# Recognizing a NEDD8 family protein: an antibody case study

The target's only histidine sits on a strand among aliphatic side chains, a polar spot in a largely greasy patch. An antibody approaching this surface must satisfy both characters at once. The target is a NEDD8 family protein from Opisthokonta, and the binder is an antibody Fv with a heavy chain (HC) and a light chain (LC). Every structure and every binding effect described here is computed; nothing has been measured.

Target sequence: MQIKVKTLTGRDMPLDVEPQDKIIRIKEMMEEKEGISPAQQRLIFNGSQLNDDQTVQEAGIQAGASLHLVLTLRGGN

Starting Fv: VH: QVQLQESGPGLVKPSETLSLTCSVSGASDEVYFDIWIRQPAGKGLEWIGRFFSDGDTNYNPSLRSRVTMSVDTSKNQFSLKLTSVTAADTAVYYCARHVLPEDSDGVEDYWGQGTLVTVSS VL: DIQMTQSPATLSASVGDRVSITCRASQSVGNYLAWYQQKPGKAPKLLIYKGSSLASGVPSRFSGSGSGSEFTLTISSLQPDDFAIYYCQQSLNNPYTFGQGTKVEIK

Here is the predicted structure of the unmutated complex.
């Protein structure tokens, strides 16, 4: 099924995923496309951060879903 | 300690624009959602709209033609405009921020105290 | 729109009671269901998100269960601070609708 990952630059990156794929697999696909390591990625869907060990199905992600990619870097407090 | 406070006129004439601002203090650089919710007297809650920190917005379809949310990051404020108001828009308006901390899996929920807006001649 | 129906509308209970509130969605919302507590004159407070996860700072006597179209909020031992109105909200489909509320009051 196809989903979209919105990057910090506002681009929508289409990805093909399966219901049993884990969220870490999505981060690996984004690394291939954007060069950002999975350890630096946070994926946000429907108001919640996704955990790497969840499956696409467990997260409730369906075809046409839009995810937000955010980096883990924290600025000063 | 993240704190939110609504401000704006408590009385708005019919057909005019309701305009509210939420001021955020104590905010960090965490990822968050900014939200407006309203509650008519003695009634339930109605979700109005949500702004994600990357600029993405979602509005309640029943209000979409009349509602705009905006953000002023330099003042750490976000705002609601609702045009062409009627008596049905009289309610307590709440601003809220849901923060997704980088160092935990939890959700931090912050609300303003609410402000009553009355639509009356 | 997804209709959210809570039951009961009012629940009378004593301190120490175990109480449960049910929220039913008109169609499946997966686990995208939150529970809020609201006291008179105050803003709502998030208790549960994603059906069963406790929000930061929420006491462990609160628990959420269910998925799809039926959800339950349980308070294992009711405390004086828990007399309030409780709302469920789905966050799967816009508009993110609330239930009509359940008032928990002193018996």
């Amino acid at each position: 099924m196809q989903i979209k990952v919105k990057t910090l630059t506002g681009r929508d990156m289409p990805l093909d995923v399966e219901p049993q794929d884990k969220i870490i697999r999505i981060k690996e696909m984004m690394e291939e496309k954007e060069g950002i390591s999975p350890a630096q990625q946070r994926l946000i869907f429907n108001g919640s951060q996704l955990n790497d060990d969840q499956t696409v199905q467990e997260a409730g992600i369906q075809a046409g879903a839009s995810l937000h990619l955010v980096l883990t870097l924290r600025g000063g407090n | 300690q993240v704190q939110l406070q609504e401000s704006g006129p408590g009385l708005v004439k019919p057909s005019e624009t309701l305009s509210l601002t939420c001021s955020v203090s104590g905010a960090s650089d965490e990822v968050y959602f900014d939200i407006w919710i309203r509650q008519p007297a003695g009634k339930g809650l109605e979700w109005i709209g949500r702004f994600f920190s990357d600029g993405d917005t979602n509005y309640n379809p029943s209000l979409r033609s009349r509602v705009t949310m905006s953000v002023d990051t330099s003042k750490n404020q976000f705002s609601l405009k609702l045009t062409s108001v009627t008596a049905a828009d009289t309610a307590v308006y709440y601003c809220a921020r849901h923060v997704l901390p980088e160092d935990s899996d939890g959700v931090e929920d912050y609300w303003g105290q609410g402000t009553l807006v009355t639509v009356s001649s | 729109d997804i209709q959210m129906t809570q039951s009961p509308a009012t629940l009378s209970a004593s301190v120490g009671d175990r109480v449960s509130i049910t929220c039913r969605a008109s169609q499946s919302v997966g686990n995208y269901l939150a529970w809020y507590q609201q006291k008179p004159g105050k803003a709502p407070k998030l208790l549960i998100y994603k059906g069963s996860s406790l929000a930061s700072g929420v006491p462990s006597r609160f628990s959420g269960s269910g998925s799809g179209s039926e959800f339950t909020l349980t308070i294992s031992s009711l405390q004086p601070d828990d007399f309030a109105i409780y709302y469920c909200q789905q966050s799967l489909n816009n508009p993110y609708t609330f239930g009509q509320g359940t008032k928990v009051e002193i018996k």

Numbering runs sequentially along each chain. The histidine is target H68, with I44 and V70 nearby. In the starting model, HC F52 packs on all three, while HC D54 hydrogen-bonds to H68. The CDR-H3 backbone at HC L100 and P101 hydrogen-bonds to target R42. On the other side, LC Y32 covers F45, N46 and A59 and hydrogen-bonds to the backbone of A59, and LC K50 reaches the backbone of Q49. This is the first lead.

## HC D54→E and HC L100→I

This variant lengthens an acid in CDR-H2 and reshapes an aliphatic side chain in CDR-H3. When both changes are introduced, the modelled complex with the target is about as tight as before, so the lead stays. HC D54 bonds to target H68, but E54 makes no steady contact. HC I100 keeps the backbone bond to R42 and the packing on I44, and adds G47. The similar size and greasiness of leucine and isoleucine may explain why that contact survives.

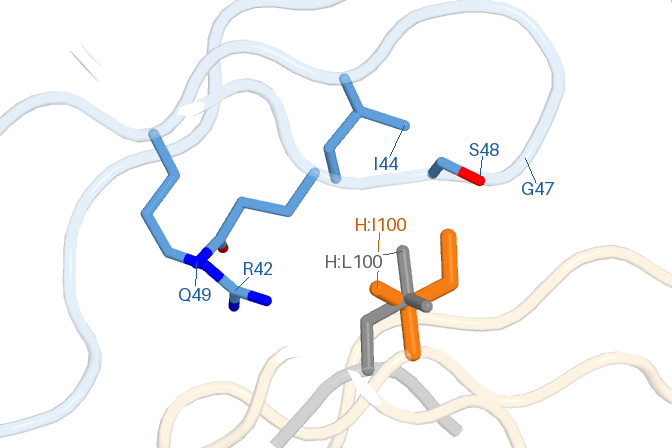
HC L100→I beside target residues R42, I44, G47, S48 and Q49, with the old side chain in gray, the new one in orange and the target in blue. Here and below, any dashes link polar atoms that lie close in one sampled model; the discussion ignores those that don't recur across predictions.

## HC L100→A, HC D105→E and LC Y32→V

Two CDR-H3 changes join one in CDR-L1. The predicted binding outlook is strongly negative, and the lead stays. In the lead, HC L100 packs on target I44, HC D105 only grazes Q49 and N51, and LC Y32 covers F45, N46 and A59. The variant has no reliably modelled placement, so its new contacts cannot be read. Alanine and valine are both smaller than what they replace, which may cost packing, but the three changes cannot be separated.

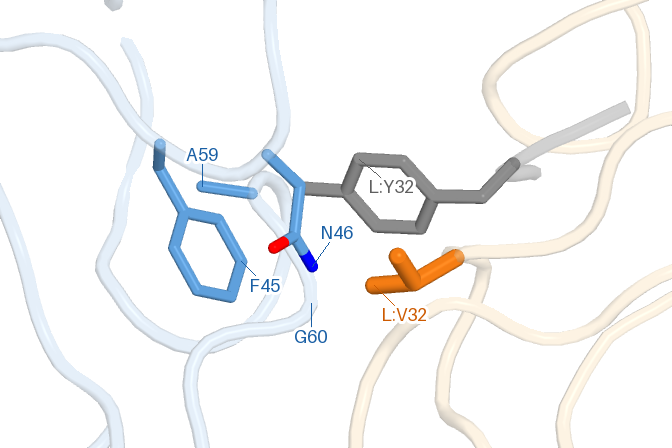
LC Y32→V beside target residues F45, N46, A59 and G60.

## HC E102→D and LC G30→Y

One change shortens an acid in CDR-H3; the other gives CDR-L1 a large side chain. Per the model, the pair probably enhances recognition of the target, and it becomes the current lead. HC E102 packs on R42 and T72. D102 instead forms a salt bridge with R42, hydrogen-bonds to T72 and to the backbone of L73 and R74, and packs on T72 and L73. LC G30 touches nothing steadily, whereas Y30 packs on G60. Tyrosine's added surface may help, though the two effects are not isolated.

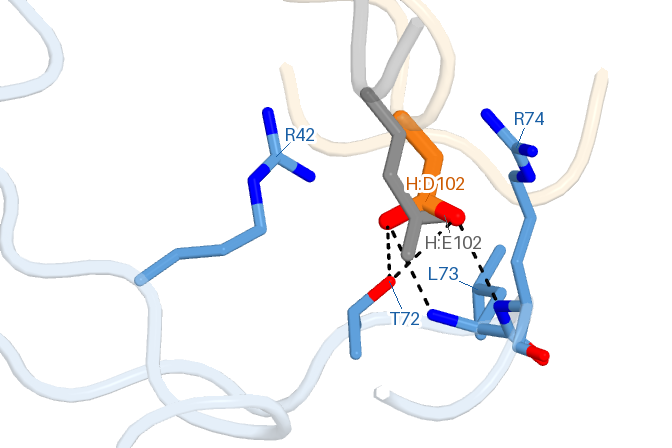
HC E102→D beside target residues R42, T72, L73 and R74.

## HC S53→F and LC P95→Q

These changes fall in CDR-H2 and CDR-L3. In the model, they render the binder far stickier toward the target, and the variant becomes the current lead. HC S53 has no steady contact, while F53 packs on V70, a plausible gain from placing a greasy ring on a greasy residue. LC position 95 makes no steady contact before or after, yet the backbones of neighbouring LC N93 and N94 now hydrogen-bond to target N46. HC D102 keeps its R42 salt bridge but loses its contacts with T72 and its bond to the L73 backbone.

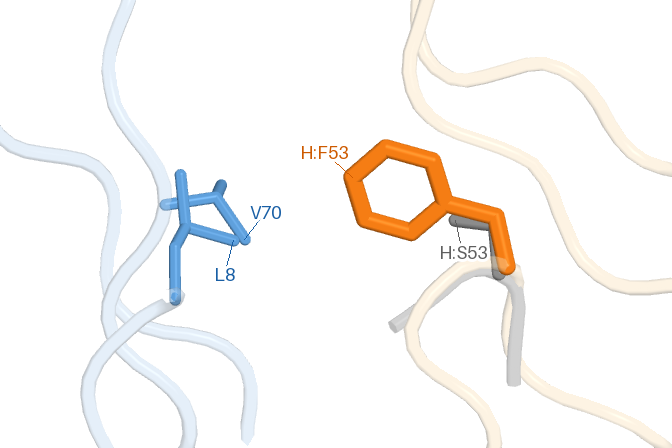
HC S53→F beside target residues L8 and V70.

## HC D56→N and LC Y32→W

Here an acid in CDR-H2 becomes neutral and the CDR-L1 tyrosine becomes a larger aromatic. Following these changes, the binder is expected to bind the target less tightly, so the lead stays. HC N56 still packs on H68, as D56 does. LC W32 keeps its bond to the A59 backbone and its packing on N46 and S48; it gains F45 and L50 but no longer packs on A59. These contacts do not explain the decline.

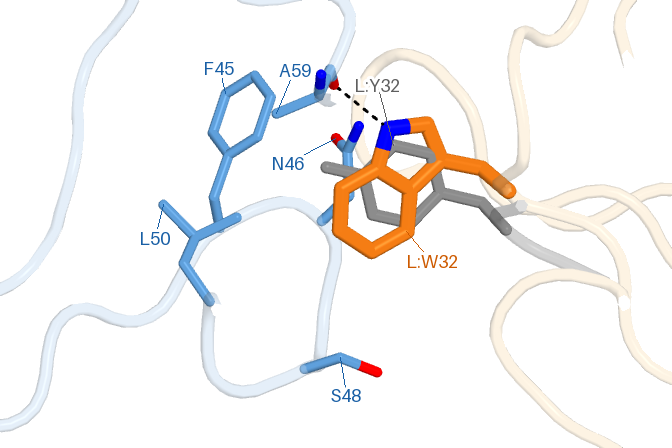
LC Y32→W beside target residues F45, N46, S48, L50 and A59.

## LC S91→I and LC L92→N

Both changes lie in CDR-L3, where the lead's side chains only brush target N46. The predicted interaction between the target and this variant suffers, and the lead stays. LC I91 packs on G47 and N92 hydrogen-bonds to N46, while HC L100 picks up I44. Against these gains, the backbone bond from LC N94 to N46 disappears. That loss may matter, but the contacts alone do not settle it.

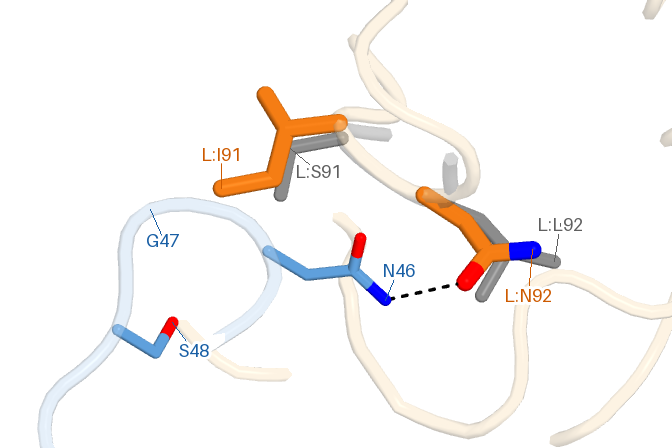
LC S91→I and L92→N beside target residues N46, G47 and S48.

## HC L100→F, HC D102→E and LC Y30→H

Two CDR-H3 changes accompany one in CDR-L1. When they are introduced, the modelled complex with the target is weaker, and the lead stays. HC F100 keeps its backbone bond to R42 and adds packing on S48. LC H30 still packs on G60. HC E102 bonds to T72 and to the backbone of L73 and R74, but gives up the R42 salt bridge. Losing that charge pairing is a possible reason, though three changes are in play.

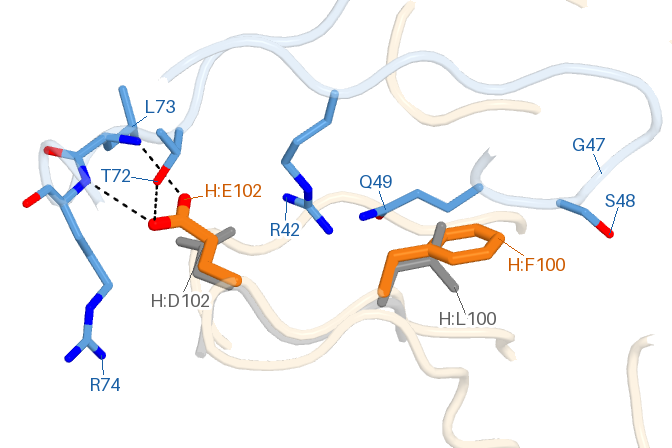
HC L100→F and D102→E beside target residues R42, G47, S48, Q49, T72, L73 and R74.

## LC Y30→L and LC L92→P

This variant alters CDR-L1 and CDR-L3. Its predicted binding outlook is negative, and the lead stays. LC Y30 packs on G60, but L30 merely skims Q57, E58, A59 and G60. Leucine is smaller and wholly nonpolar, which may leave it less well anchored. LC P92 brushes N46 much as L92 does, and HC L100 gains packing on I44.

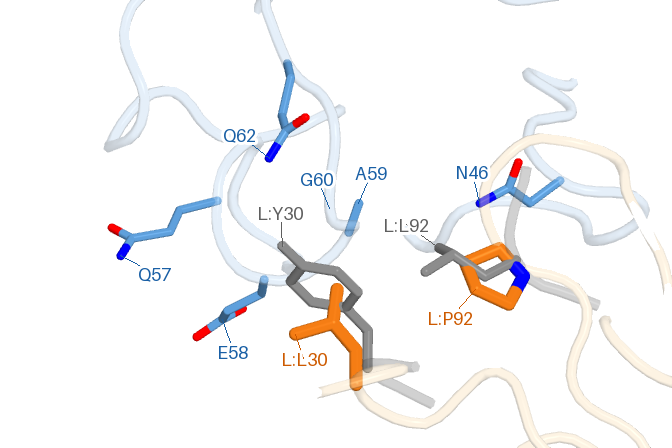
LC Y30→L and L92→P beside target residues N46, Q57, E58, A59, G60 and Q62.

## LC Y32→L and LC K50→I

Two polar-tipped side chains, in CDR-L1 and CDR-L2, become aliphatic. Per the model, this probably impairs recognition of the target severely, and the lead stays. LC L32 packs only on N46, losing S48, A59 and the bond to the A59 backbone. LC I50 loses the bond to the Q49 backbone and just grazes S48. Neither new side chain can hydrogen-bond, a likely part of the cost. HC D102 regains contacts with T72 and the L73 backbone, without rescuing the prediction.

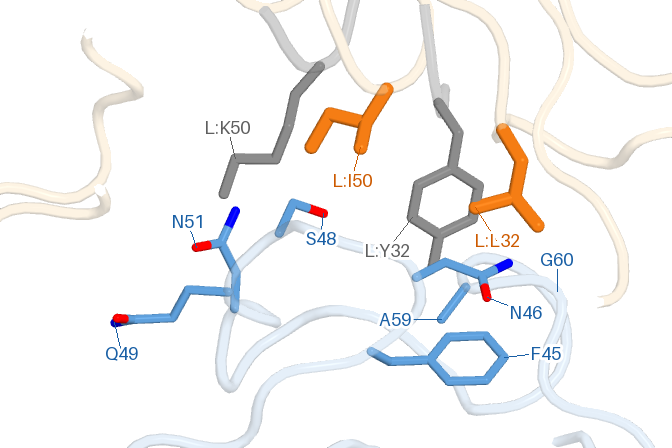
LC Y32→L and K50→I beside target residues F45, N46, S48, Q49, N51, A59 and G60.

## LC N31→S and LC N94→H

These changes sit in CDR-L1 and CDR-L3. In the model, they render the binder less sticky toward the target, and the lead stays. LC N31 only grazes Q54, and S31 loses even that. LC H94 keeps the backbone bond to N46 that N94 makes. So little changes in the contacts that they leave the result largely unexplained.

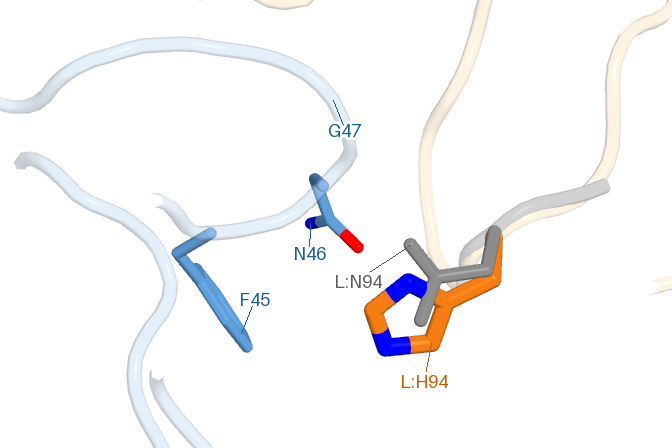
LC N94→H beside target residues F45, N46 and G47.

## HC F52→S, HC D56→S and LC S91→G

Two CDR-H2 side chains and one in CDR-L3 are trimmed. Following these changes, the binder is predicted to bind the target more tightly, and the variant becomes the current lead. HC F52 packs on I44, H68 and V70, and D56 on H68; neither serine makes a steady contact. LC G91 still brushes N46. Meanwhile HC V31 and L100 now pack on I44, and D54 packs on H68. The smaller side chains may make room for these neighbours, but no single change can take the credit.

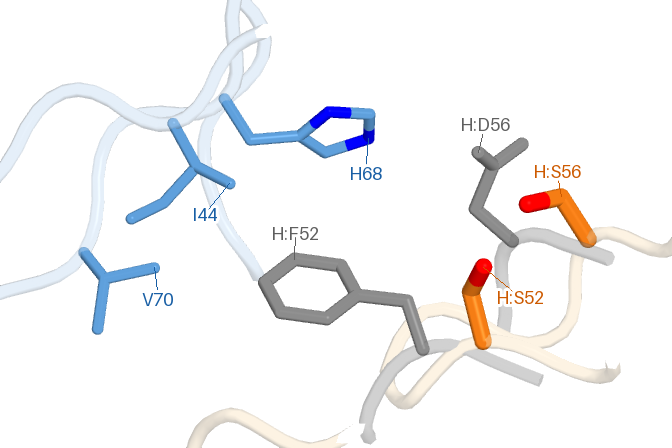
HC F52→S and D56→S beside target residues I44, H68 and V70.

## HC S104→D and LC Y32→Q

A CDR-H3 serine becomes acidic and the CDR-L1 tyrosine becomes an amide. The predicted interaction between the target and this variant suffers badly, and the lead stays. HC position 104 has no steady contact either way. LC Q32 only skims N46 and A59, losing the packing on S48 and the bond to the A59 backbone. Glutamine is polar but has no aromatic ring, a plausible reason for the lost packing.

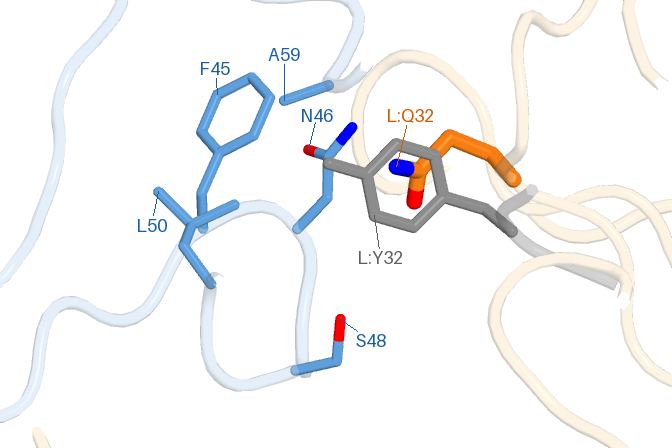
LC Y32→Q beside target residues F45, N46, S48, L50 and A59.

## LC Y30→K and LC L92→I

CDR-L1 receives a long basic side chain, and CDR-L3 swaps one aliphatic for another. When both are introduced, the modelled complex is about as tight as before, so the lead stays. LC K30 still packs on G60 and adds a hydrogen bond to the backbone of Q57. LC I92 brushes N46 as L92 does. Lysine's length and polarity may compensate for the missing ring.

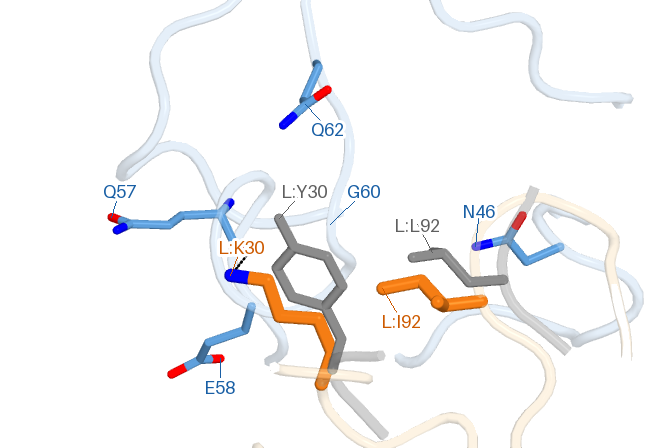
LC Y30→K and L92→I beside target residues N46, Q57, E58, G60 and Q62.

## HC D54→Q, HC D102→Y and LC Y32→V

This variant changes CDR-H2, CDR-H3 and CDR-L1 together. Its predicted binding outlook is strongly negative, and the lead stays. At stake are HC D54's bond to H68, D102's salt bridge with R42 and LC Y32's hold on N46, S48 and A59. The model gives no trustworthy placement for the variant, so replacement contacts are unknown. Tyrosine at HC 102 carries no negative charge to pair with R42, one likely loss among three changes.

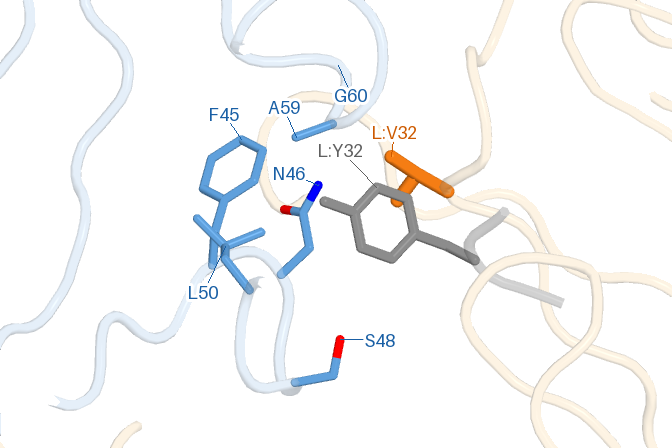
LC Y32→V beside target residues F45, N46, S48, L50, A59 and G60.

## LC G91→D and LC N93→T

Both changes are in CDR-L3. Per the model, they probably impair recognition of the target severely, and the lead stays. LC D91 only grazes N46 and S48. LC T93 brushes N46 without the backbone bond that N93 makes. LC N94 also loses its backbone bond to N46, and Y32 its packing there, while L92 gains a backbone bond. An acid is larger than glycine and charged, which may disturb this loop.

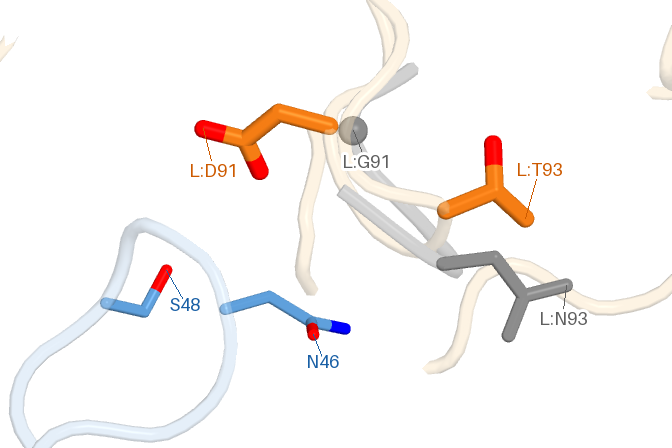
LC G91→D and N93→T beside target residues N46 and S48.

## The overall best design

The variant carrying HC F52→S, D56→S and LC S91→G remains the overall best. It also holds the earlier HC S53→F, E102→D, LC G30→Y and P95→Q, and is predicted to be far better than the start.

Final Fv: VH: QVQLQESGPGLVKPSETLSLTCSVSGASDEVYFDIWIRQPAGKGLEWIGRFSFDGSTNYNPSLRSRVTMSVDTSKNQFSLKLTSVTAADTAVYYCARHVLPDDSDGVEDYWGQGTLVTVSS VL: DIQMTQSPATLSASVGDRVSITCRASQSVYNYLAWYQQKPGKAPKLLIYKGSSLASGVPSRFSGSGSGSEFTLTISSLQPDDFAIYYCQQGLNNQYTFGQGTKVEIK

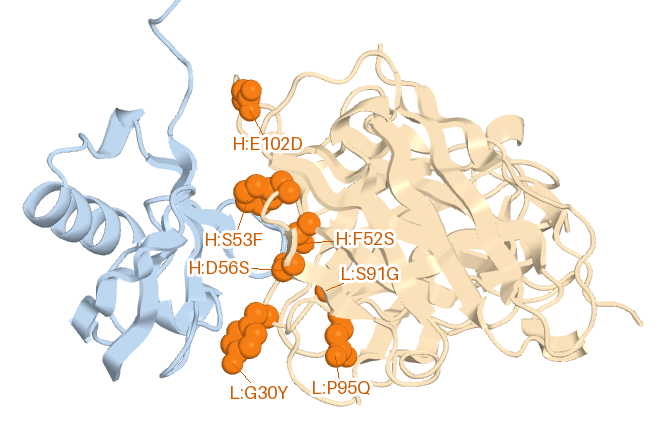
The whole final complex, with the target in pale blue, the binder in pale orange and the side chains that differ from the start as orange spheres.

## What this target wants from a binder

The predictions favor an aromatic side chain with hydrogen-bonding ability at LC 32, over target N46, S48 and A59. Tyrosine outranks every replacement tried; leucine, valine and glutamine appear only in variants that fall far behind, and tryptophan in one that falls less. Each came with other changes, so the evidence is consistent rather than clean.

At HC 102, they favor aspartate, whose salt bridge with R42 is absent from the weaker glutamate variant. A medium-sized aliphatic suits HC 100: leucine and isoleucine rank alike, while alanine and phenylalanine appear in weaker variants. Phenylalanine at HC 53 offers V70 a greasy partner, and an acid at HC 54 seems safer than glutamine near H68.

Small residues at HC 52 and 56 are acceptable in the best design, perhaps because neighbours fill in. At LC 30, tyrosine or lysine looks better than leucine or histidine. In CDR-L3, the predictions favor glycine at LC 91 and leaving LC N93 and N94 in place, since their backbones hold N46. What to avoid is trading away the LC 32 ring, the HC 102 charge, or the polar reach of LC K50, though that last change was tried only alongside a loss at LC 32.